# Mutating a nanobody against a DUF961 family protein

A tyrosine sits in a loop of the target, a DUF961 family protein from Gemella, near strands that mix charged and hydrophobic side chains. The binder designed against this surface was a 112-residue nanobody. Every structure and binding outcome below came from prediction, and none from measurement.

Target sequence: MRFNKIVVDVEKMLGNLKFTKSRSKDRYGFPGQKEYIVTLYSDKVGETFDVVFLKEVNFEPDTPVELVGEVTLKVSAVELKQGELERIDLLHKISAEDIKRKGSAVVGNDKK

Starting nanobody: EVQLVESGGGLVQAGGSLRLSCVASGILIRNLPLAWYRQPPGNERDWVATINGGNTNYADSVKGRFTVSRDNAKNTLYLQMNSLEPEDTATYYCWDYQLNIWGQGTLVTVSS

The two are predicted to dock like this:
């Protein structure tokens, strides 16, 4: 059995999200298309992580945001060589269909 | 430290051939999705070819003339360029999609 994509439950895993920054890179296998790598902060994890979109994303830093539509995880292996040591590292790529500004500033007060 | 270093560029007459190399360090290229891109003078970077496992794909403008391959023992990606045309003049880059790492580029100039 092969898994190409894993669907992610954002609210359960990541909680509330804030926008940090974005950048672009070329989309592998789709010449002329871009991917947009958006760095978000997760309150549940206490760390930042990257989400990939197929559309440009622009917000002010620290804007509360929500991911819209299907969110997927792709896990890839990279073989690293450090001197004579060969190791496998796992890369996690999260992709989403869309992102929007989260509503009210009052939301944070209600949720504690 | 992961690095990609291109070489093999130079001046060649139209109709000629040239083989570019991209030597990787810090990472093993076997089974990685890798690509060649080129940037013509004064223009945007354009996709040339991809190699992922045993699968290769080419831009229409280079199909039948260019061949991408890799030598896992030498940790090197190659681009064999045949029947070169003046429009192939560009700086050629190799790219590792998963780590989003580019080489420094190697200049190919095709004279008429």
């Amino acid at each position: 059995m092969r898994f190409n994509k894993i669907v992610v439950d954002v609210e359960k895993m990541l909680g509330n999200l804030k926008f940090t920054k974005s950048r672009s890179k070329d989309r592998y296998g789709f010449p002329g298309q871009k991917e947009y790598i958006v760095t978000l902060y997760s309150d549940k994890v206490g760390e930042t992580f990257d989400v990939v979109f197929l559309k440009e994303v622009n917000f002010e830093p620290d804007t509360p945001v929500e991911l819209v539509g299907e969110v997927t995880l792709k896990v890839s292996a990279v073989e690293l060589k450090q001197g004579e040591l060969e190791r496998i590292d796992l890369l996690h790529k999260i992709s989403a269909e869309d992102i929007k500004r989260k509503g009210s500033a009052v939301v944070g007060n209600d949720k504690k | 430290e992961v690095q990609l270093v291109e070489s093999g560029g130079g001046l060649v007459q139209a109709g000629g051939s040239l083989r570019l190399s991209c030597v990787a360090s810090g990472i093993l290229i076997r089974n990685l999705p890798l690509a060649w891109y080129r940037q013509p003078p004064g223009n945007e970077r354009d996709w040339v070819a991809t190699i992922n496992g045993g699968n290769t794909n080419y831009a229409d403008s280079v199909k039948g003339r260019f061949t991408v391959s890799r030598d896992n023992a030498k940790n090197t990606l190659y681009l064999q360029m045949n029947s070169l045309e003046p429009e192939d003049t560009a700086t050629y880059y190799c790219w590792d999609y998963q780590l989003n790492i580019w080489g420094q580029g190697t200049l190919v100039t095709v004279s008429s």

Residues are numbered sequentially along each chain, not by an antibody scheme. Each candidate was made from the best design so far, called the template, and compared with it.

## I27S

The starting nanobody could not be placed confidently on the target, so the contacts of its CDR1 residue I27 were unknown. Replacing it with serine appeared in the model to impair binding. This candidate had no reliable placement either, leaving the loss unexplained.

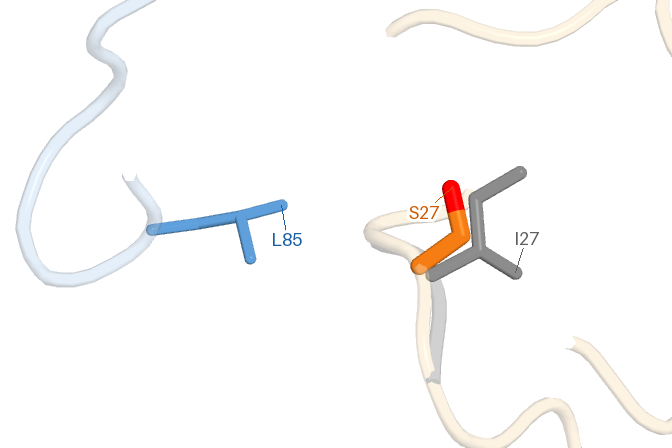
I27S near target L85, with the old binder laid onto the new pose; the old side chain is gray, the new one orange and target residues blue. Here and below, any dashes link polar atoms that lie close in one sampled model; a bond that most other predictions lack is treated as absent in the text.

## L28F

The neighboring binder residue, L28, likewise had no known partners. With phenylalanine there, the nanobody was expected to bind less avidly than the template. Its position stayed uncertain, so no contact could be blamed.

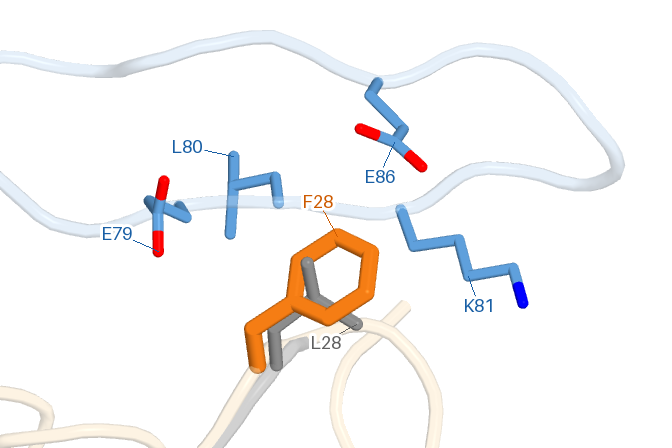
L28F with target E79, L80, K81 and E86.

## G26P

Binder G26, also without established contacts, became proline. The swap left a weaker predicted binder, still without a dependable pose. Proline restricts the backbone and lacks an amide hydrogen, either of which might have mattered.

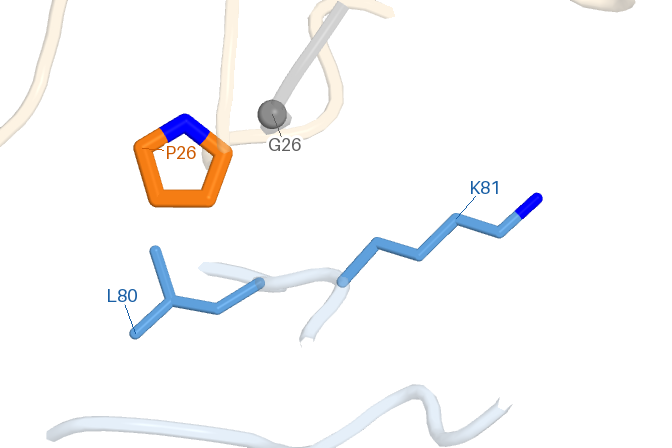
G26P with target L80 and K81.

## N52F

In CDR2, binder N52, whose contacts were equally uncertain, became phenylalanine. The mutation appeared to enhance modeled binding, and the candidate became the template. A confident pose emerged, with F52 against target Y28. Contact between the two aromatic rings plausibly helped settle the nanobody.

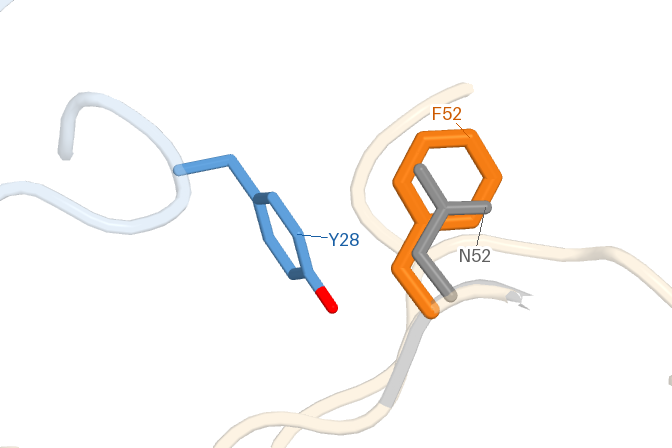
N52F with target Y28.

## G26E and Q98Y

Binder G26 made a backbone-to-backbone hydrogen bond with target K81, while Q98 in CDR3 only grazed target S76, V78 and L91. With glutamate and tyrosine in their respective places, the nanobody was expected to bind more avidly, and both mutations were carried forward.

E26 kept the backbone bond, and Y98 packed against all three residues that glutamine had grazed. A broad ring should suit this largely nonpolar patch, although the paired result could not assign credit.

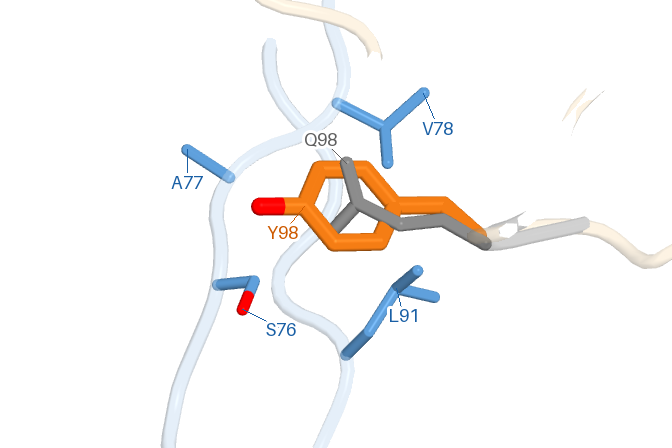
Q98Y with target S76, A77, V78 and L91.

## F52N and Y98D

Binder F52, resting on target Y28, reverted to asparagine, while Y98, covering target S76, V78 and L91, became aspartate. The swaps left a weaker predicted binder.

N52 still packed against Y28, but D98 retained only L91. Binder R30 also lost its packing on target E79 and its salt bridge to E86. A short, charged side chain probably suited the patch poorly, though either mutation could have contributed.

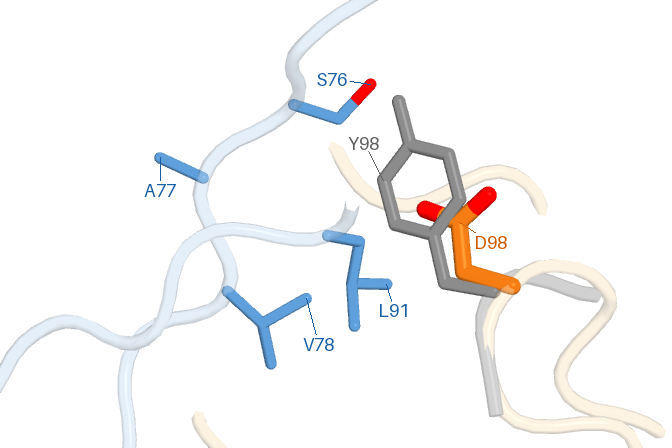
Y98D with target S76, A77, V78 and L91.

## Y98A

Binder Y98, on the same S76, V78 and L91 patch, was next replaced by alanine alone. Modeled binding appeared severely impaired, and the pose became unreliable. A methyl group presumably could not cover the surface that the ring had spanned.

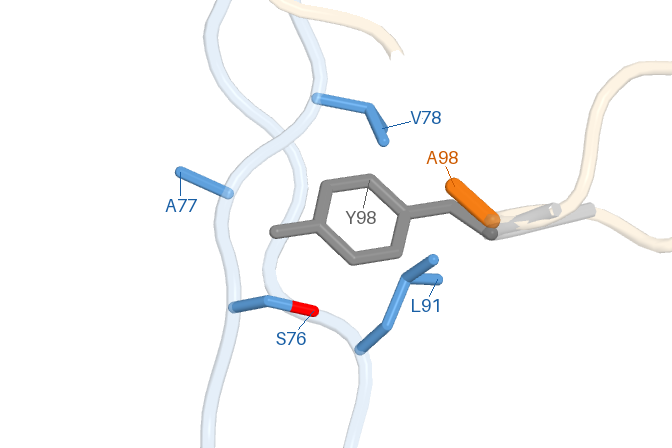
Y98A with target S76, A77, V78 and L91.

## L32Y

Binder L32 in CDR1 made only glancing contact with target V78. With tyrosine there, the nanobody was expected to bind far less avidly. No confident placement remained. The original contact explained little, but the larger ring may have crowded the interface or reshaped the loop.

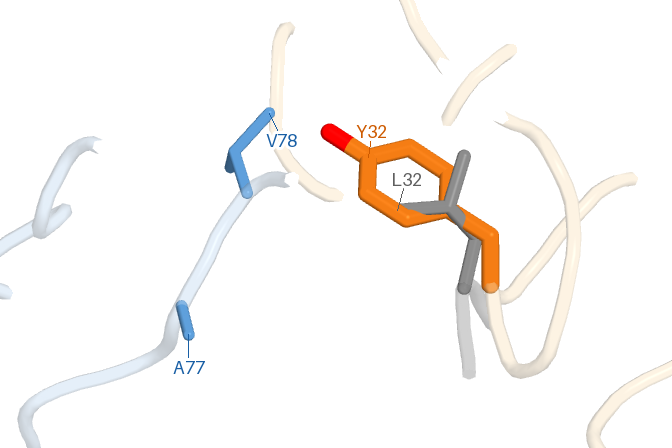
L32Y with target A77 and V78.

## L34S

Binder L34 hydrogen-bonded to target Y28 through its backbone. Swapping in serine left a much weaker predicted binder with no settled pose. Serine has the same backbone atoms, so the leucine side chain may have been needed to hold them in position.

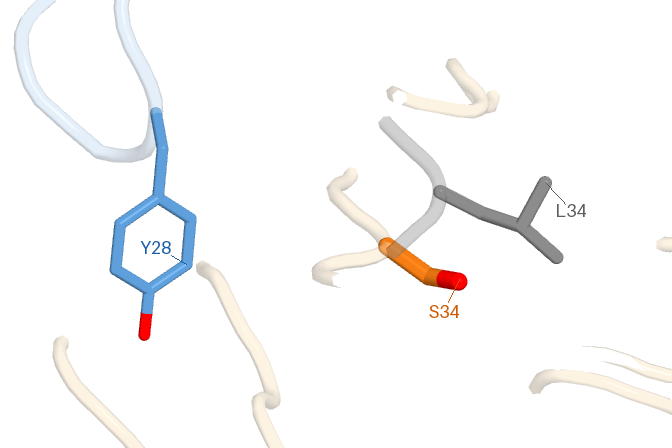
L34S with target Y28.

## L28R and Y97F

Binder L28 shared a backbone hydrogen bond with target E79 and packed against E79, K81 and E86. Binder Y97 packed against target K25, Y28 and E35, hydrogen-bonding to K25 through its backbone and also to E35 and K93. Changing them to arginine and phenylalanine, respectively, appeared to impair modeled binding greatly.

The candidate could not be placed reliably. Phenylalanine lacks the hydroxyl that probably bonded to E35 and K93, but arginine's charge and length could also have been responsible.

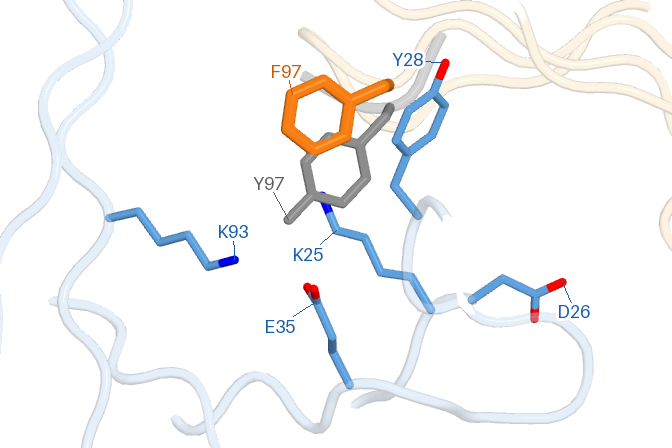
Y97F with target K25, D26, Y28, E35 and K93, the variant laid onto the earlier design's pose.

## Y97H and N100Q

Binder Y97, with its network around target K25, Y28, E35 and K93, became histidine, while N100, packed against K25, became glutamine. This nanobody was expected to bind far less avidly than the template, and its pose was uncertain. Histidine may have fallen short of tyrosine's partners, or glutamine may have fitted badly; the two effects were inseparable.

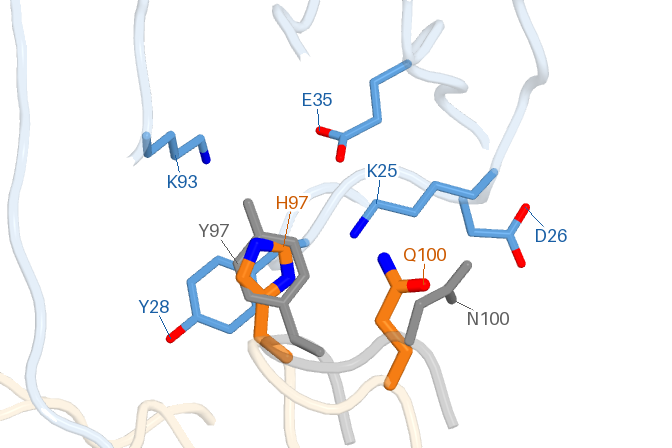
Y97H and N100Q with target K25, D26, Y28, E35 and K93.

## L28N

Binder L28, lying against target E79, K81 and E86, became asparagine. The swap left a much weaker predicted binder that lacked a trustworthy pose. Although these target residues are charged, their side chains have hydrocarbon stems, which leucine probably matched better than a polar amide did.

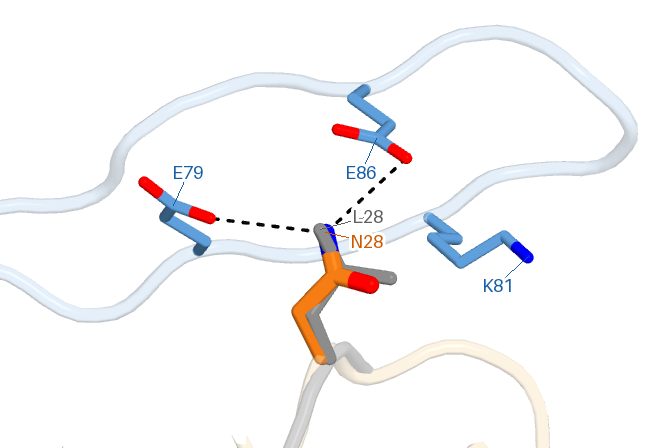
L28N with target E79, K81 and E86.

## W95F and Y98F

Binder W95 packed against target D26, and Y98 against target S76, V78 and L91. Making both phenylalanine appeared to impair modeled binding sharply. No dependable pose survived. The smaller ring at 95, the missing hydroxyl at 98 or both may have mattered, so retaining aromatic character was not enough.

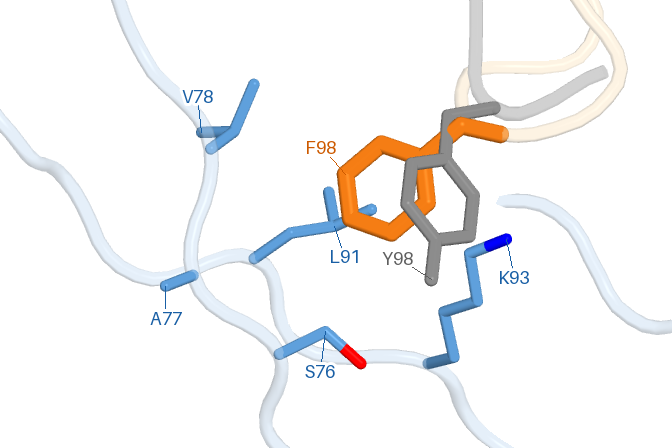
Y98F with target S76, A77, V78, L91 and K93.

## L34I

Binder L34, whose backbone bonded to target Y28, became its isomer isoleucine. The nanobody was expected to bind less avidly than the template.

I34 only brushed Y28, without the hydrogen bond. Binder N31 gained a hydrogen bond to target E79, but binder L99 lost its packing on target L91. Branching nearer the backbone may have shifted the loop, suggesting that shape mattered as well as hydrophobicity.

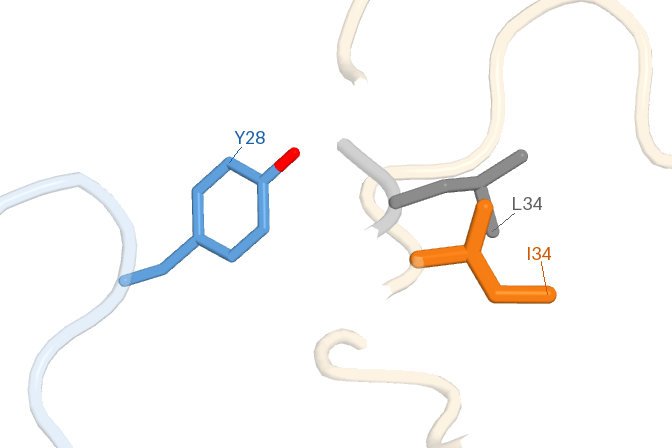
L34I with target Y28.

## N100T

Binder N100, resting against target K25, became threonine. The swap left a far weaker predicted binder with no secure placement. Threonine's branch close to the backbone may have disturbed CDR3, although the contacts could not establish this.

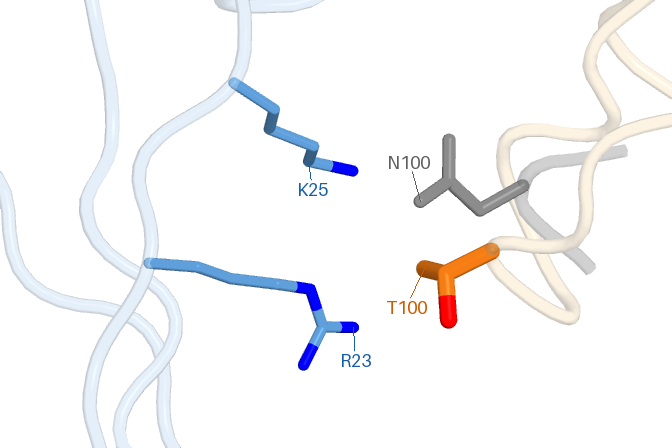
N100T with target R23 and K25.

## N100D

The same binder asparagine, against target K25, was changed to aspartate. This appeared to enhance modeled binding, and the candidate became the template.

D100 kept the K25 packing and added a salt bridge to target R23. Aspartate preserves asparagine's shape while adding negative charge, which likely explained its fit beside two basic residues.

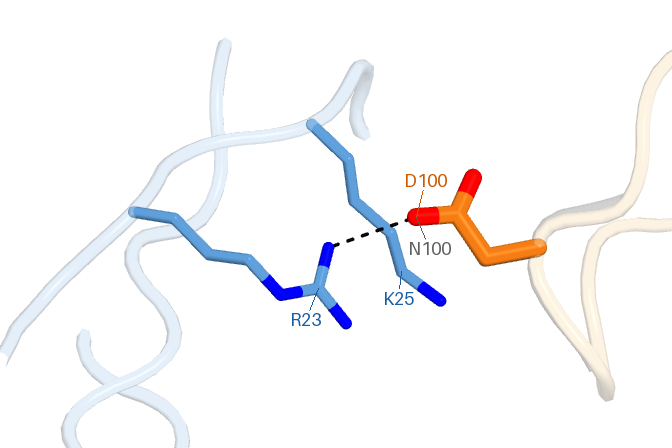
N100D with target R23 and K25.

## L28G

In the new template, binder L28 packed against target E79 and K81 and kept its backbone bond to E79. With glycine there, the nanobody was expected to bind less avidly.

The backbone bond survived, but the packing disappeared, as did that of binder I27 on target L80 and binder R30 on E79. A new hydrogen bond from binder Y98 to target S76 did not compensate. Leucine probably helped seat this whole stretch of CDR1.

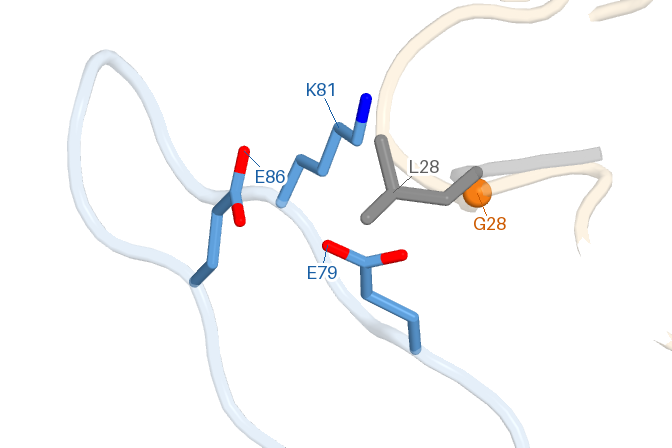
L28G with target E79, K81 and E86.

## L28I and L34F

Binder L28, against target E79 and K81, became isoleucine, while L34, bonded to target Y28, became phenylalanine. The swaps left a much weaker predicted binder.

Both positions kept their contacts, and only the packing of binder R30 on E79 was lost. That hardly explained so large a decline, and neither mutation could be singled out.

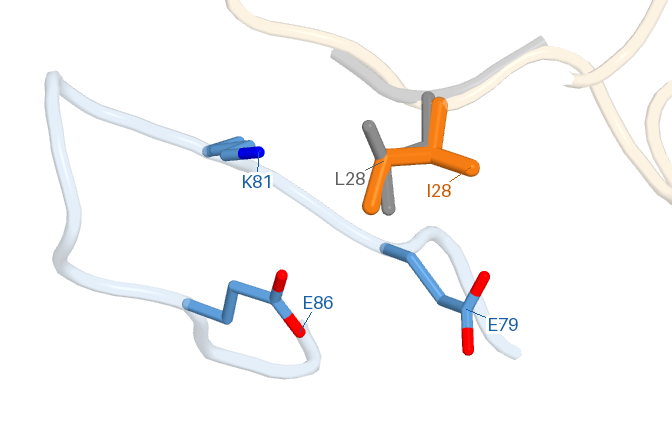
L28I with target E79, K81 and E86.

## E26G

Binder E26, joined backbone to backbone with target K81, reverted to glycine. Modeled binding appeared essentially unaffected, and the template was retained.

G26 kept the bond, and binder L28 gained packing on target E86. The glutamate side chain thus seemed dispensable, pointing to Q98Y as the likely source of the earlier joint gain.

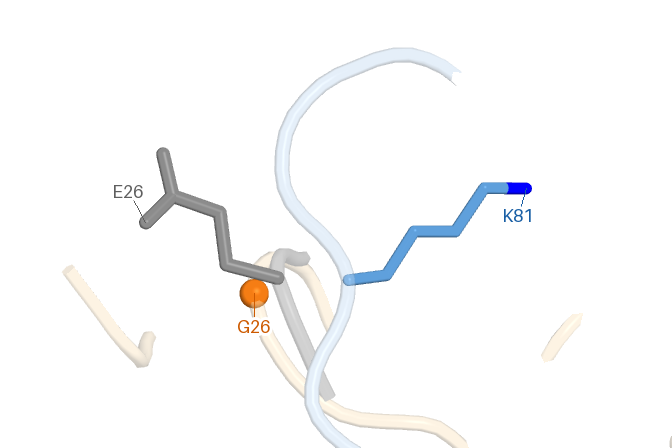
E26G with target K81.

## The resulting design

The best design carried G26E, N52F, Q98Y and N100D. It was predicted to bind far better than the starting nanobody, although confidence in its interface was only moderate.

Final nanobody: EVQLVESGGGLVQAGGSLRLSCVASEILIRNLPLAWYRQPPGNERDWVATIFGGNTNYADSVKGRFTVSRDNAKNTLYLQMNSLEPEDTATYYCWDYYLDIWGQGTLVTVSS

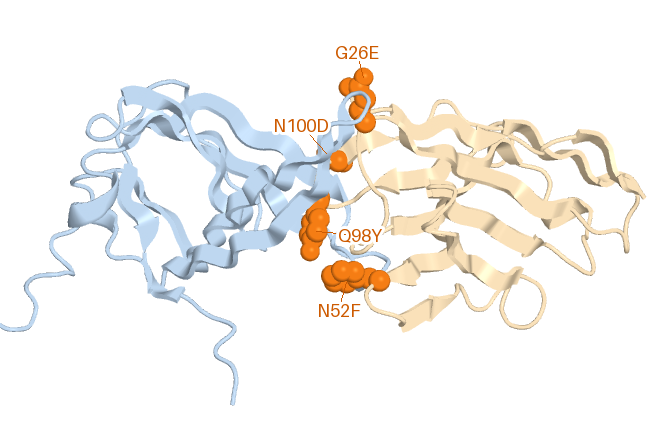
The final complex, with the target pale blue, the binder pale orange and the side chains that differ from the start as orange spheres.

## What this target wants from a binder

The predictions favored a binder that surrounded target Y28. Binder P33, T50, F52 and Y97 packed against it, while the backbones of L34 and I51 supplied hydrogen bonds. An aromatic ring was favored at binder position 52, and leucine at 34. Nearby, binder Y37 and W95 met target D26, and binder W47 met target P31; these contacts were never tested individually.

In CDR3, the predictions favored tyrosine at 98 over target S76, V78 and L91, and aspartate at 100 beside target R23 and K25. Binder Y97 linked target K25, E35 and K93 and seemed worth preserving, though it was only ever mutated alongside another residue.

CDR1 followed the target strand from V78 to K81 through backbone bonds and the packing of binder I27 and L28, while binder R30 formed salt bridges with target E79 and E86. Leucine was preferred at binder position 28, whereas 26 accepted glycine or glutamate.

The predictions argued against proline at binder position 26, serine at 27, tyrosine at 32, a small side chain at 98, threonine at 100, and replacing the leucines at 28 and 34, even with other hydrophobic residues.